Interface mutations in a minibinder against bacterial ribosomal protein uL18

A lone tryptophan, set in a helix beside a tyrosine-bearing β-sheet, marked the site addressed on the target, the bacterial large ribosomal subunit protein uL18. All structures and outcomes described here were computed predictions, and none was measured at the bench.

Target sequence: MVEVAKKTKRESWLGRKNRVRKKARGDQEKPRLAVYRSGKHIYAQIIDDIAGTTVTAASSREKEFLSSAGDSKGSDKDGAGKVGTLLGERAKAKGVERVVFDRNGFLYHGRVKALADAVREEGVKF

Starting binder, 65 residues: QEETDSELQGWYDSDPAEAAYVAKTIIARRRAQLAEEGYSEDDRRHLREMIEFFEGELADALARQ

Predicted starting complex, target first:
């Protein structure tokens, strides 16, 4: 009888991260929304990969988040949503209509999803 | 083939060595970009902001080790 091998959580994450990066590239018309998440914080940026520049960004560590978040934190879905709202507002101010989503190996769930949904609610299409 | 997201997210939260590695890698890459010519001041501001964010992540990860 062959014993079924299980992937570790780290091995699964690394595999997804590599596949996502290979497929998600942005340009000026449809820049890339990239997300990073830690236990306490979330960061996202909108990147023109052709120019190699950041169009805009937002995070739970910046002063504008801290001053407007109330009890929400980068560690929870409400805080991630607020970061997404900030990012979406800034993206629209820069004329960004559409993005290619790059969740940086994280699953589309929890805080990452809350951020992405909030960006969509600001009118950015994925 | 698909694992539950809550279990995978919990793993990321509990591995400070991986968090430190990711933060160091991002910081090094963005510092190298700041040493290049051709970036506007807006681009340089975004690079510095990204470095500052991940320096915070590195400090948090090191404190947990």
């Amino acid at each position: 009888m062959v014993e079924v091998a299980k992937k570790t959580k780290r091995e699964s994450w690394l595999g997804r991260k590599n596949r996502v990066r290979k497929k998600a590239r942005g340009d000026q018309e449809k820049p890339r929304l990239a997300v990073y998440r830690s236990g306490k914080h979330i960061y996202a940026q909108i990147i023109d990969d052709i120019a190699g520049t950041t169009v805009t960004a937002a995070s739970s560590r910046e002063k504008e988040f801290l001053s407007s978040a109330g009890d929400s934190k980068g560690s929870d879905k409400d805080g991630a949503g607020k970061v997404g709202t900030l990012l979406g507002e800034r993206a629209k101010a820069k004329g960004v209509e559409r993005v290619v989503f790059d969740r940086n190996g994280f699953l589309y769930h929890g805080r990452v999803k809350a951020l992405a949904d909030a960006v969509r609610e600001e009118g950015v299409k994925f | 083939q698909e694992e539950t997201d809550s279990e995978l997210q919990g793993w990321y939260d509990s591995d400070p060595a991986e968090a430190a590695y990711v933060a160091k890698t991002i910081i090094a890459r963005r510092r190298a970009q700041l040493a290049e010519e051709g970036y506007s001041e807006d681009d340089r501001r975004h690079l510095r902001e990204m470095i500052e964010f991940f320096e915070g992540e590195l400090a948090d990860a090191l404190a947990r080790q």

In the starting model, binder helix 3 lay across the target's sheet at Y36 and Y43 and reached its loop residue R61. Binder helix 2 and the loop before it met the tryptophan, target W13. Each variant was made from the running best, initially the starting binder, and compared with it.

(1) D13→L + Q33→Y. Binder D13, in the loop after helix 1, had hydrogen-bonded to the backbone of target G39, while Q33 in helix 2 had only grazed target G52. Predicted affinity after D13→L + Q33→Y stood far below that of the running best. The variant could not be placed on the target with confidence. A leucine side chain cannot accept a hydrogen bond, which may explain the loss, although a contribution from the tyrosine could not be excluded.

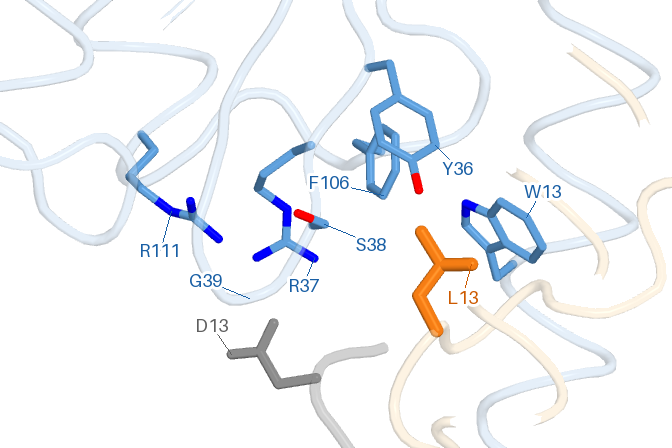
Binder D13→L overlaid on the earlier complex, with the old side chain gray, the new one orange and target residues, including S38 and G39, blue. Each close-up shows one of several predicted models, with close polar atoms joined by dashes; only those that persist from model to model count as bonds in the text.

(2) F53→Y. Binder F53, in helix 3, had nestled among target Y36, H41, I42, Y43, S59 and R61. Introducing F53→Y was expected to make binding much weaker. No reliable binding geometry emerged. Tyrosine differs only by a hydroxyl, so this closely surrounded site probably lacked either room or a hydrogen-bonding partner for a polar tip on the ring.

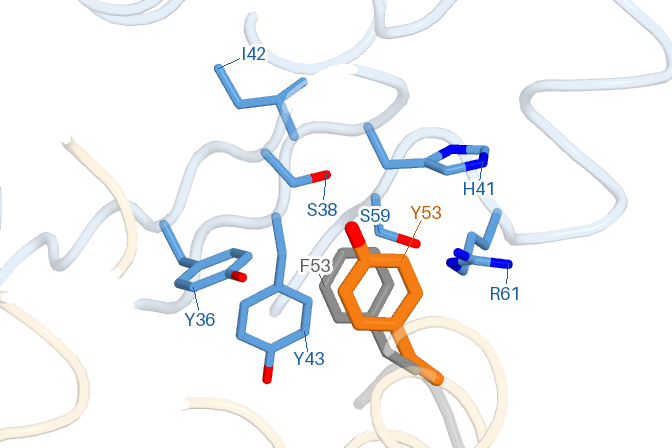
Binder F53→Y overlaid on the earlier complex, among target H41, I42, Y43, S59 and R61.

(3) E57→I. Binder E57, one turn further along helix 3, had rested against target Y36, hydrogen-bonded to target S38 and formed a salt bridge with target R61. In the E57→I variant, the modelled association with the target was weaker than in the running best. Its position on the target was uncertain. Isoleucine can make neither polar interaction, and any nonpolar packing it offered apparently did not compensate.

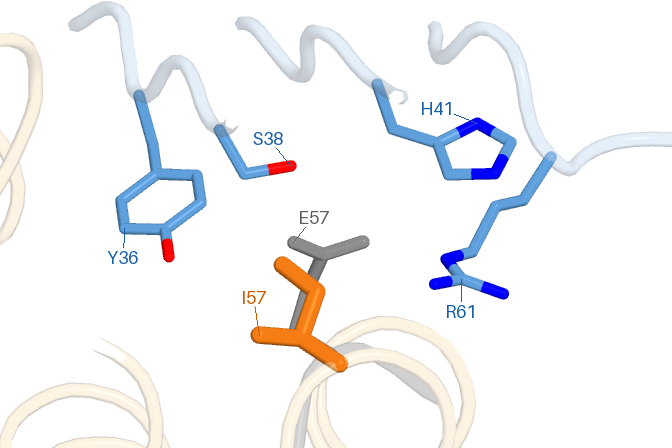
Binder E57→I overlaid on the earlier complex, beside target Y36, S38, H41 and R61.

(4) Y12→D + E49→M. Binder loop residue Y12 had lain against target W13, R37 and F106 and hydrogen-bonded to the tryptophan, whereas E49 in helix 3 had made no lasting contact. With Y12→D + E49→M, predicted binding came out far stronger than for the running best, and both mutations were carried forward. Binder D12 had no regular partner, but M49 settled against target A57, A58 and E62. The binder also shifted, bringing its L8 onto target Y36 and its D5 into a salt bridge with target R32, though close to the like-charged target D49. Methionine plausibly helped by covering the two alanines and removing a negative charge near target E62, but the effects of the two mutations were not separated.

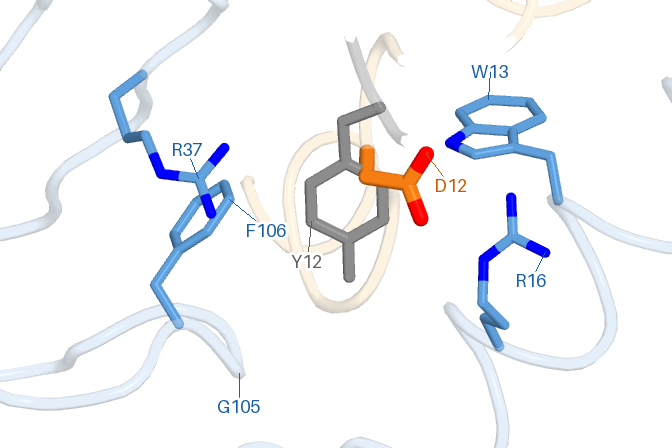
Binder Y12→D with target W13, R16, R37, G105 and F106.

(5) Y39→R. In the running best, binder Y39, in the loop before helix 3, no longer had a consistent target partner. Versus the running best, Y39→R was predicted to bind about equally well, and it was not kept. The arginine just brushed target G52. As the binder shifted, its D43 gained a hydrogen bond to the backbone of target T54 and its L8 left target Y36. The position seemed too peripheral to matter much.

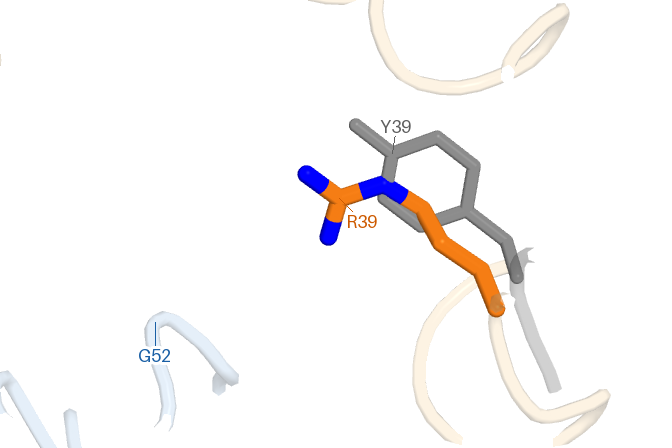
Binder Y39→R near target G52.

(6) W11→Y + M49→A. Binder loop residue W11 had contacted target W13 and Y36, and binder M49 had covered target A57, A58 and E62. Computed affinity after W11→Y + M49→A fell far below that of the running best. In a shifted arrangement, binder Y11 reached only target Y36, and A49 lost the methionine's contacts. Binder L8 also left target Y36, and binder D5 moved away from target D49. Both mutations reduced the nonpolar surface available for packing, so either or both could have been responsible.

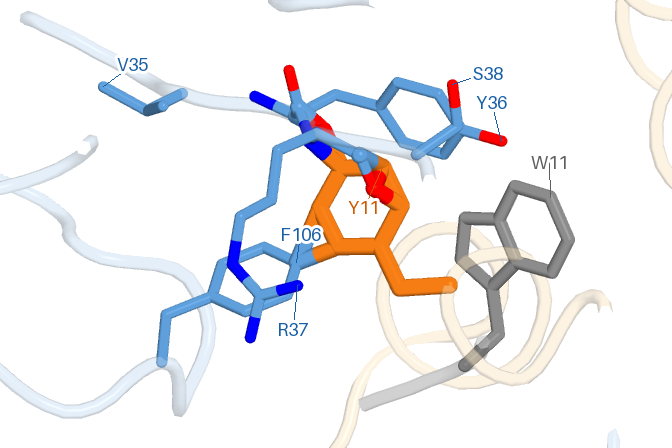
Binder W11→Y, with the earlier binder superposed on the new complex, near target Y36, R37, S38 and F106.

(7) S6→E + M49→F. Binder S6, in helix 1, had touched target K17, and binder M49 had occupied the patch around target A57 and A58. Adding S6→E + M49→F was predicted to make little difference to binding, and the pair was not retained. Binder E6 found no stable partner, while F49 kept the methionine's contacts and added target Y43 and S59. The binder shifted, so that its E18 met target R10, its D5 left target R32 and D49, and its L8 left target Y36. Position 49 appeared to accept a larger hydrophobic group, although gains there may have been offset elsewhere.

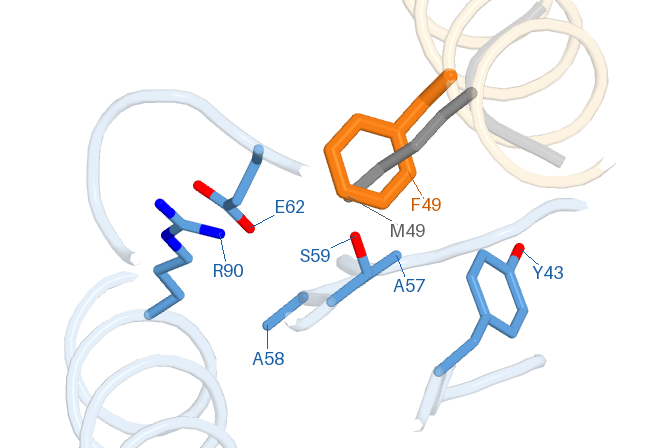
Binder M49→F with target Y43, A57, A58, S59 and E62.

(8) K24→R. Binder K24, in helix 2, had not engaged the target. In the K24→R variant, the modelled association was about as strong as in the running best, which remained unchanged. The arginine likewise stayed clear of the target, and binder M49 lost its contact with target E62. Exchanging one positive side chain for another outside the interface presumably altered little.

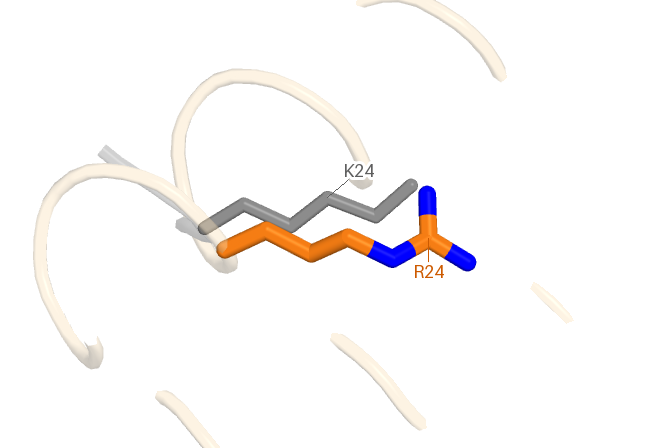
Binder K24→R, with no target residue near enough to be drawn.

(9) D5→E. Binder D5, in helix 1, had packed against target R32 and I47, with a salt bridge to that arginine and a hydrogen bond to target Q45, but it had also sat near the acidic target D49. With D5→E, predicted binding came out about equal to that of the running best, and the aspartate stayed. Binder E5 held none of these contacts, and a like-charge approach between binder R45 and target K94 also disappeared. Lost attraction and relieved repulsion may have cancelled, or these contacts may have contributed little.

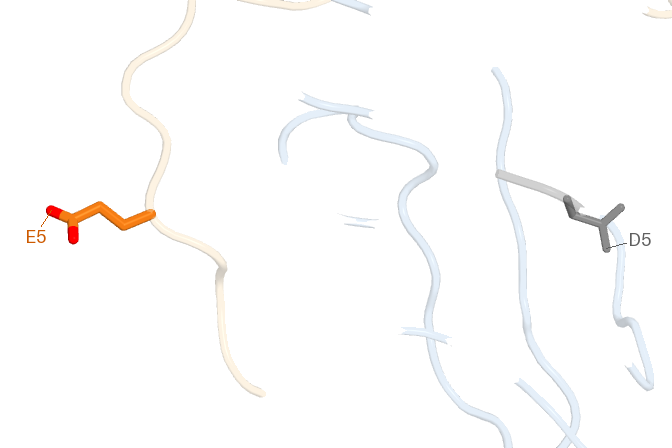
Binder D5→E, with the earlier binder superposed on the new complex and no target residue within drawing range.

(10) D42→Y + E57→D. In binder helix 3, D42 had formed a salt bridge with target K94, and E57 had bonded to target S38 and R61. Versus the running best, D42→Y + E57→D was predicted to bind far worse. No dependable model of the complex resulted. Tyrosine removed the charge facing target K94, and aspartate, one methylene shorter than glutamate, may have been unable to reach both partners. The cost could not be assigned to either mutation alone.

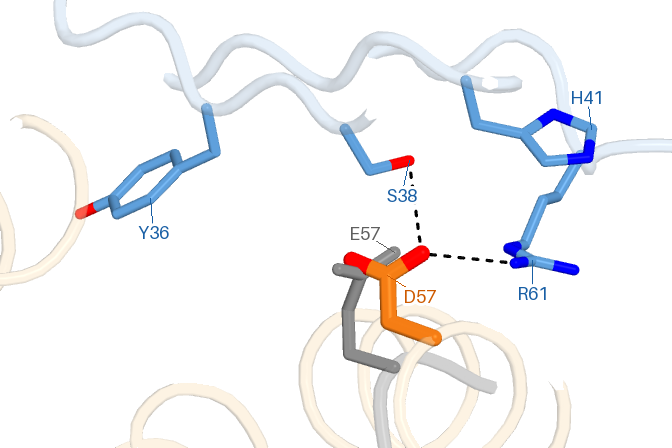
Binder E57→D with target Y36, S38, H41 and R61.

(11) Y21→E + E57→H. Binder Y21, in helix 2, had leaned on target R10, while binder E57 had linked target S38 and R61. Predicted affinity after Y21→E + E57→H stood far below that of the running best. The placement was too uncertain for new contacts to be assigned. Histidine lacks the negative charge needed to pair with arginine, a likely cause given variant 3, though the loss of the tyrosine may also have mattered.

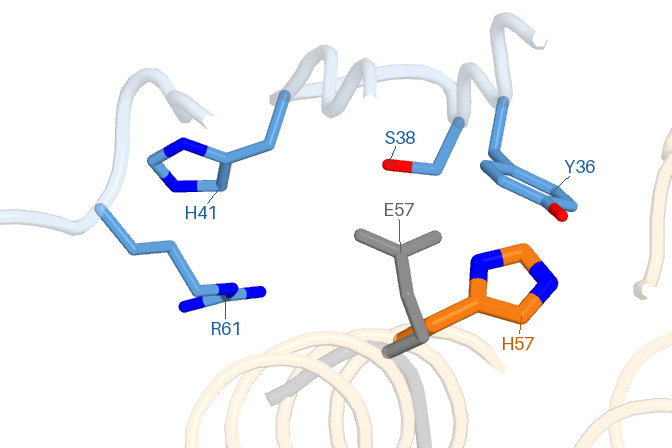
Binder E57→H with target Y36, S38, H41 and R61.

(12) F54→K. Binder F54, in helix 3, had set its ring against target Y36. Putting F54→K into the binder was expected to make binding much weaker. The variant adopted no well-defined position on the target. Lysine probably removed aromatic packing and placed a charge in nonpolar surroundings, and it may also have disturbed the packing of the binder's own helices.

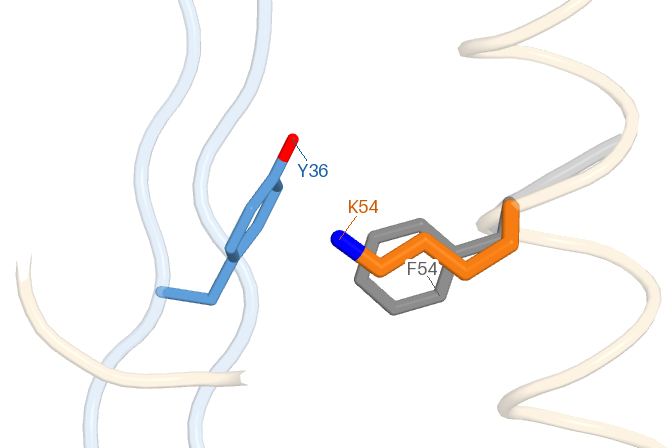
Binder F54→K beside target Y36.

(13) Q1→K. Binder Q1, at the amino terminus, had made no persistent contact with the target. In the Q1→K variant, the computed association was about as strong as in the running best, and the glutamine was retained. The binder shifted, but the lysine found no partner either. An extra charge at a free chain end presumably remained in solvent.

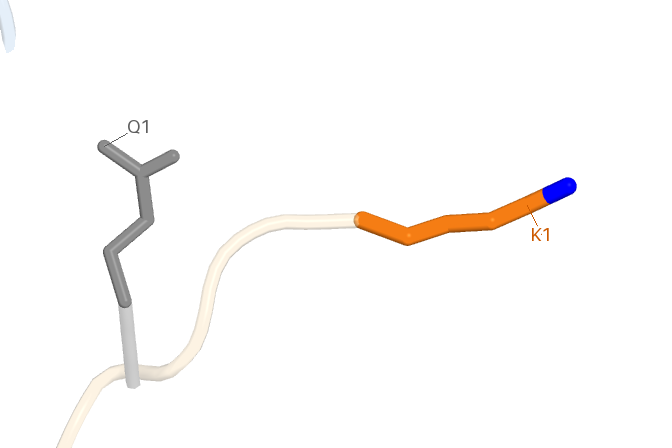
Binder Q1→K, with the earlier binder superposed on the new complex and no target residue close enough to show.

(14) E3→P. Binder E3, in the segment before helix 1, had lacked a regular target partner. With E3→P, predicted binding came out far stronger than for the running best, and the mutation was carried forward. The proline lay against target W13, and the binder repositioned. The backbone of binder Q1 now hydrogen-bonded to target R10, while binder S6 hydrogen-bonded to target D102 and, through its own backbone, to target N104. Binder D5 left target R32 and D49, and binder L8 left target Y36. Proline rings pack well on tryptophan and restrict the backbone, and both properties may have helped to seat the amino-terminal segment.

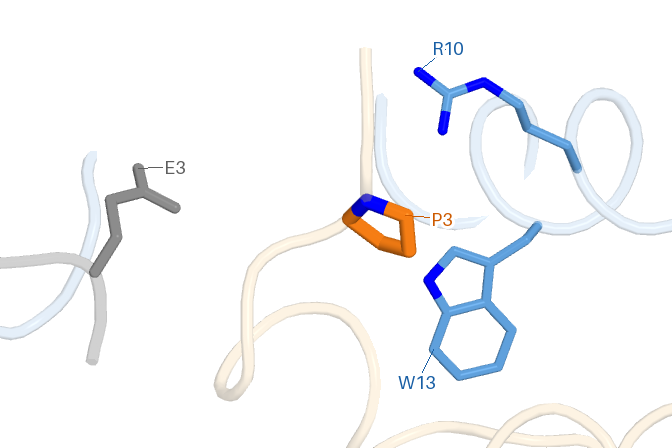
Binder E3→P, with the earlier binder superposed on the new complex, near target R10 and W13.

(15) P3→E + T4→D. Binder P3 had rested on target W13, and its neighbour T4 had had no consistent contact. Versus the running best, P3→E + T4→D was predicted to bind far worse. Both acidic residues merely skimmed target L107. The binder shifted, losing the hydrogen bonds from its Q1 and S6, although its F53 gained contact with target Y36. This largely reversed the gains of variant 14, which pointed to loss of the proline as the main cause, while the share due to T4→D remained unknown.

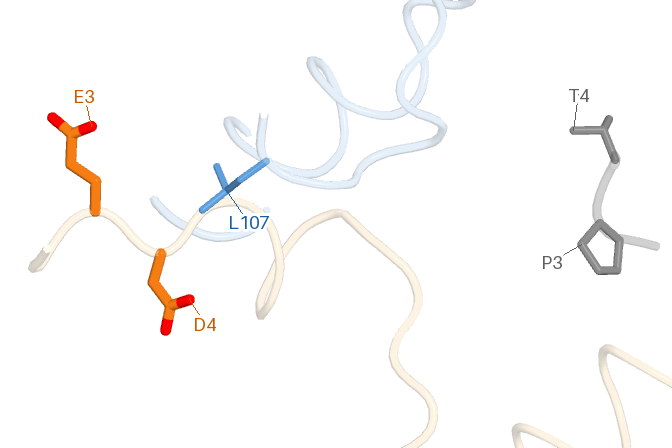
Binder P3→E + T4→D, with the earlier binder superposed on the new complex, near target L107.

(16) M50→R. Binder M50, in helix 3, had lain across target Y36, Y43 and Q45 on the sheet. Modelled affinity after M50→R fell far below that of the running best. The arginine retained only target Y43. Binder F53 and E57 gained contact with target Y36, but binder Q1 lost its hydrogen bond to target R10, and binder P3 and L8 came away from target W13. A bulky charged group probably fitted poorly between helix and sheet, with consequences extending to the binder's amino terminus.

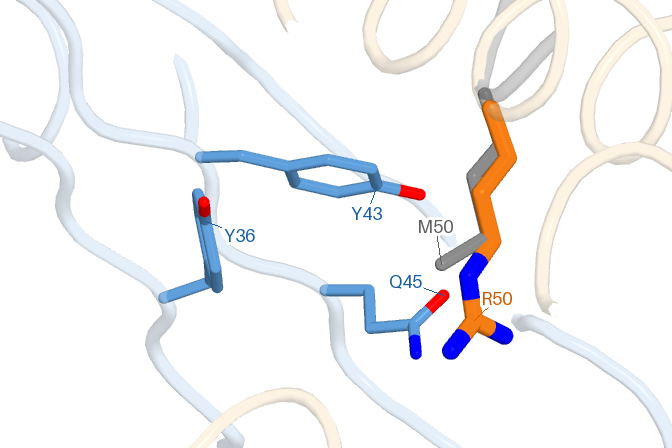
Binder M50→R with target Y36, Y43 and Q45.

(17) K24→R. This mutation was now made in the proline-containing binder, where K24 in helix 2 still had no target partner. Adding K24→R was expected to leave binding essentially unchanged, and it was not adopted. The arginine formed no lasting contact. As in variant 8, the position appeared to lie outside the interface.

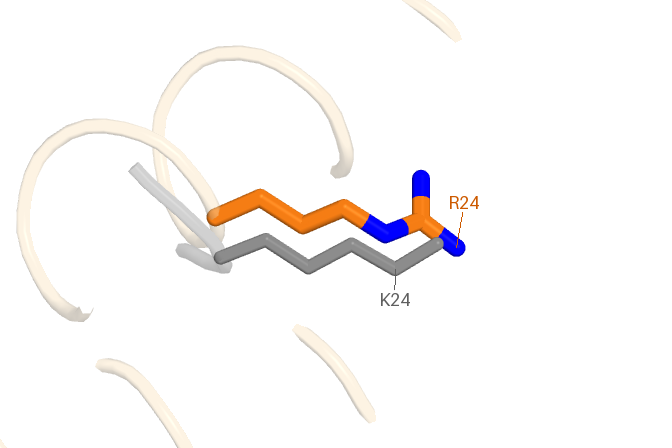
Binder K24→R, with no target residue in drawing range.

(18) E2→Q. Binder E2, in the amino-terminal segment, had formed a salt bridge with target R10. In the E2→Q variant, the predicted association was about as strong as in the running best, and the glutamate was kept. Glutamine lost the salt bridge and gained nothing in its place. An ion pair near a chain end is often well solvated, which may explain why this one was dispensable.

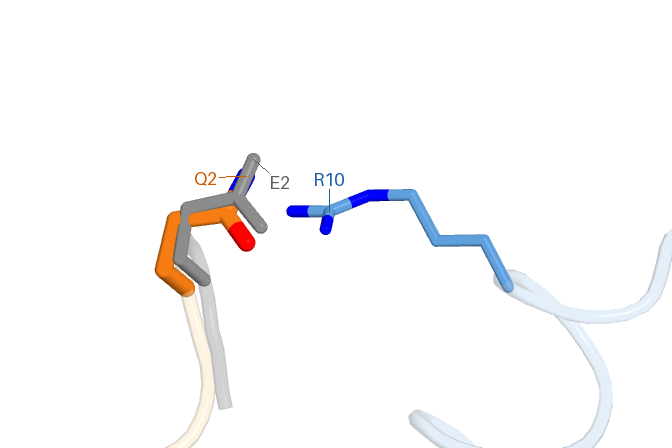
Binder E2→Q near target R10.

The best design overall was variant 14, which carried E3→P + Y12→D + E49→M relative to the starting binder. It was predicted to bind far more strongly than the starting binder, and its interface was modelled with confidence.

Final binder sequence: QEPTDSELQGWDDSDPAEAAYVAKTIIARRRAQLAEEGYSEDDRRHLRMMIEFFEGELADALARQ

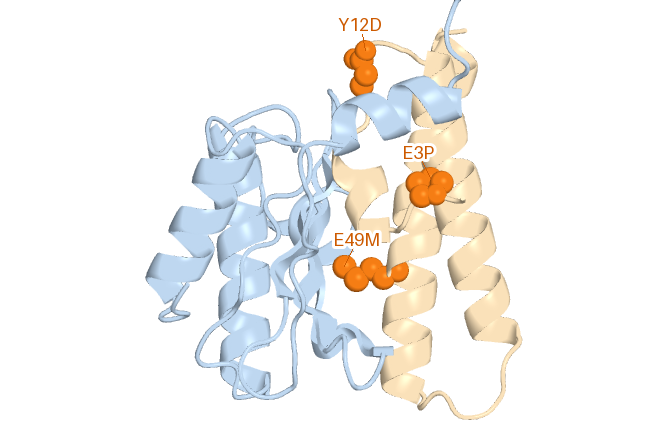
The whole final complex, with the target pale blue, the binder pale orange and the side chains that differ from the starting binder as orange spheres.

Overall, the predictions favored a hydrophobic face on binder helix 3 against the target's sheet: methionine at 50 over target Y36 and Y43, phenylalanine at 53 beside target H41 and Y43, and phenylalanine at 54 on target Y36. A large nonpolar side chain at 49, methionine or phenylalanine, appeared to suit target A57 and A58, although it was tested only alongside other mutations. At the edge of this face, glutamate at 57 was preferred for joining target S38 and R61. Near the binder's amino terminus, the predictions favored proline at 3 against target W13. Paired mutations gave less direct support for keeping binder W11 against target W13 and Y36, binder D13 at the backbone of target G39, and binder D42 opposite target K94.

The predictions disfavored a positive side chain at binder position 50 or 54, a ring hydroxyl at 53, and every variant that replaced the glutamate at 57. The substitutions tried at binder positions 1, 2, 5, 24 and 39 made little predicted difference, even when a peripheral salt bridge was lost.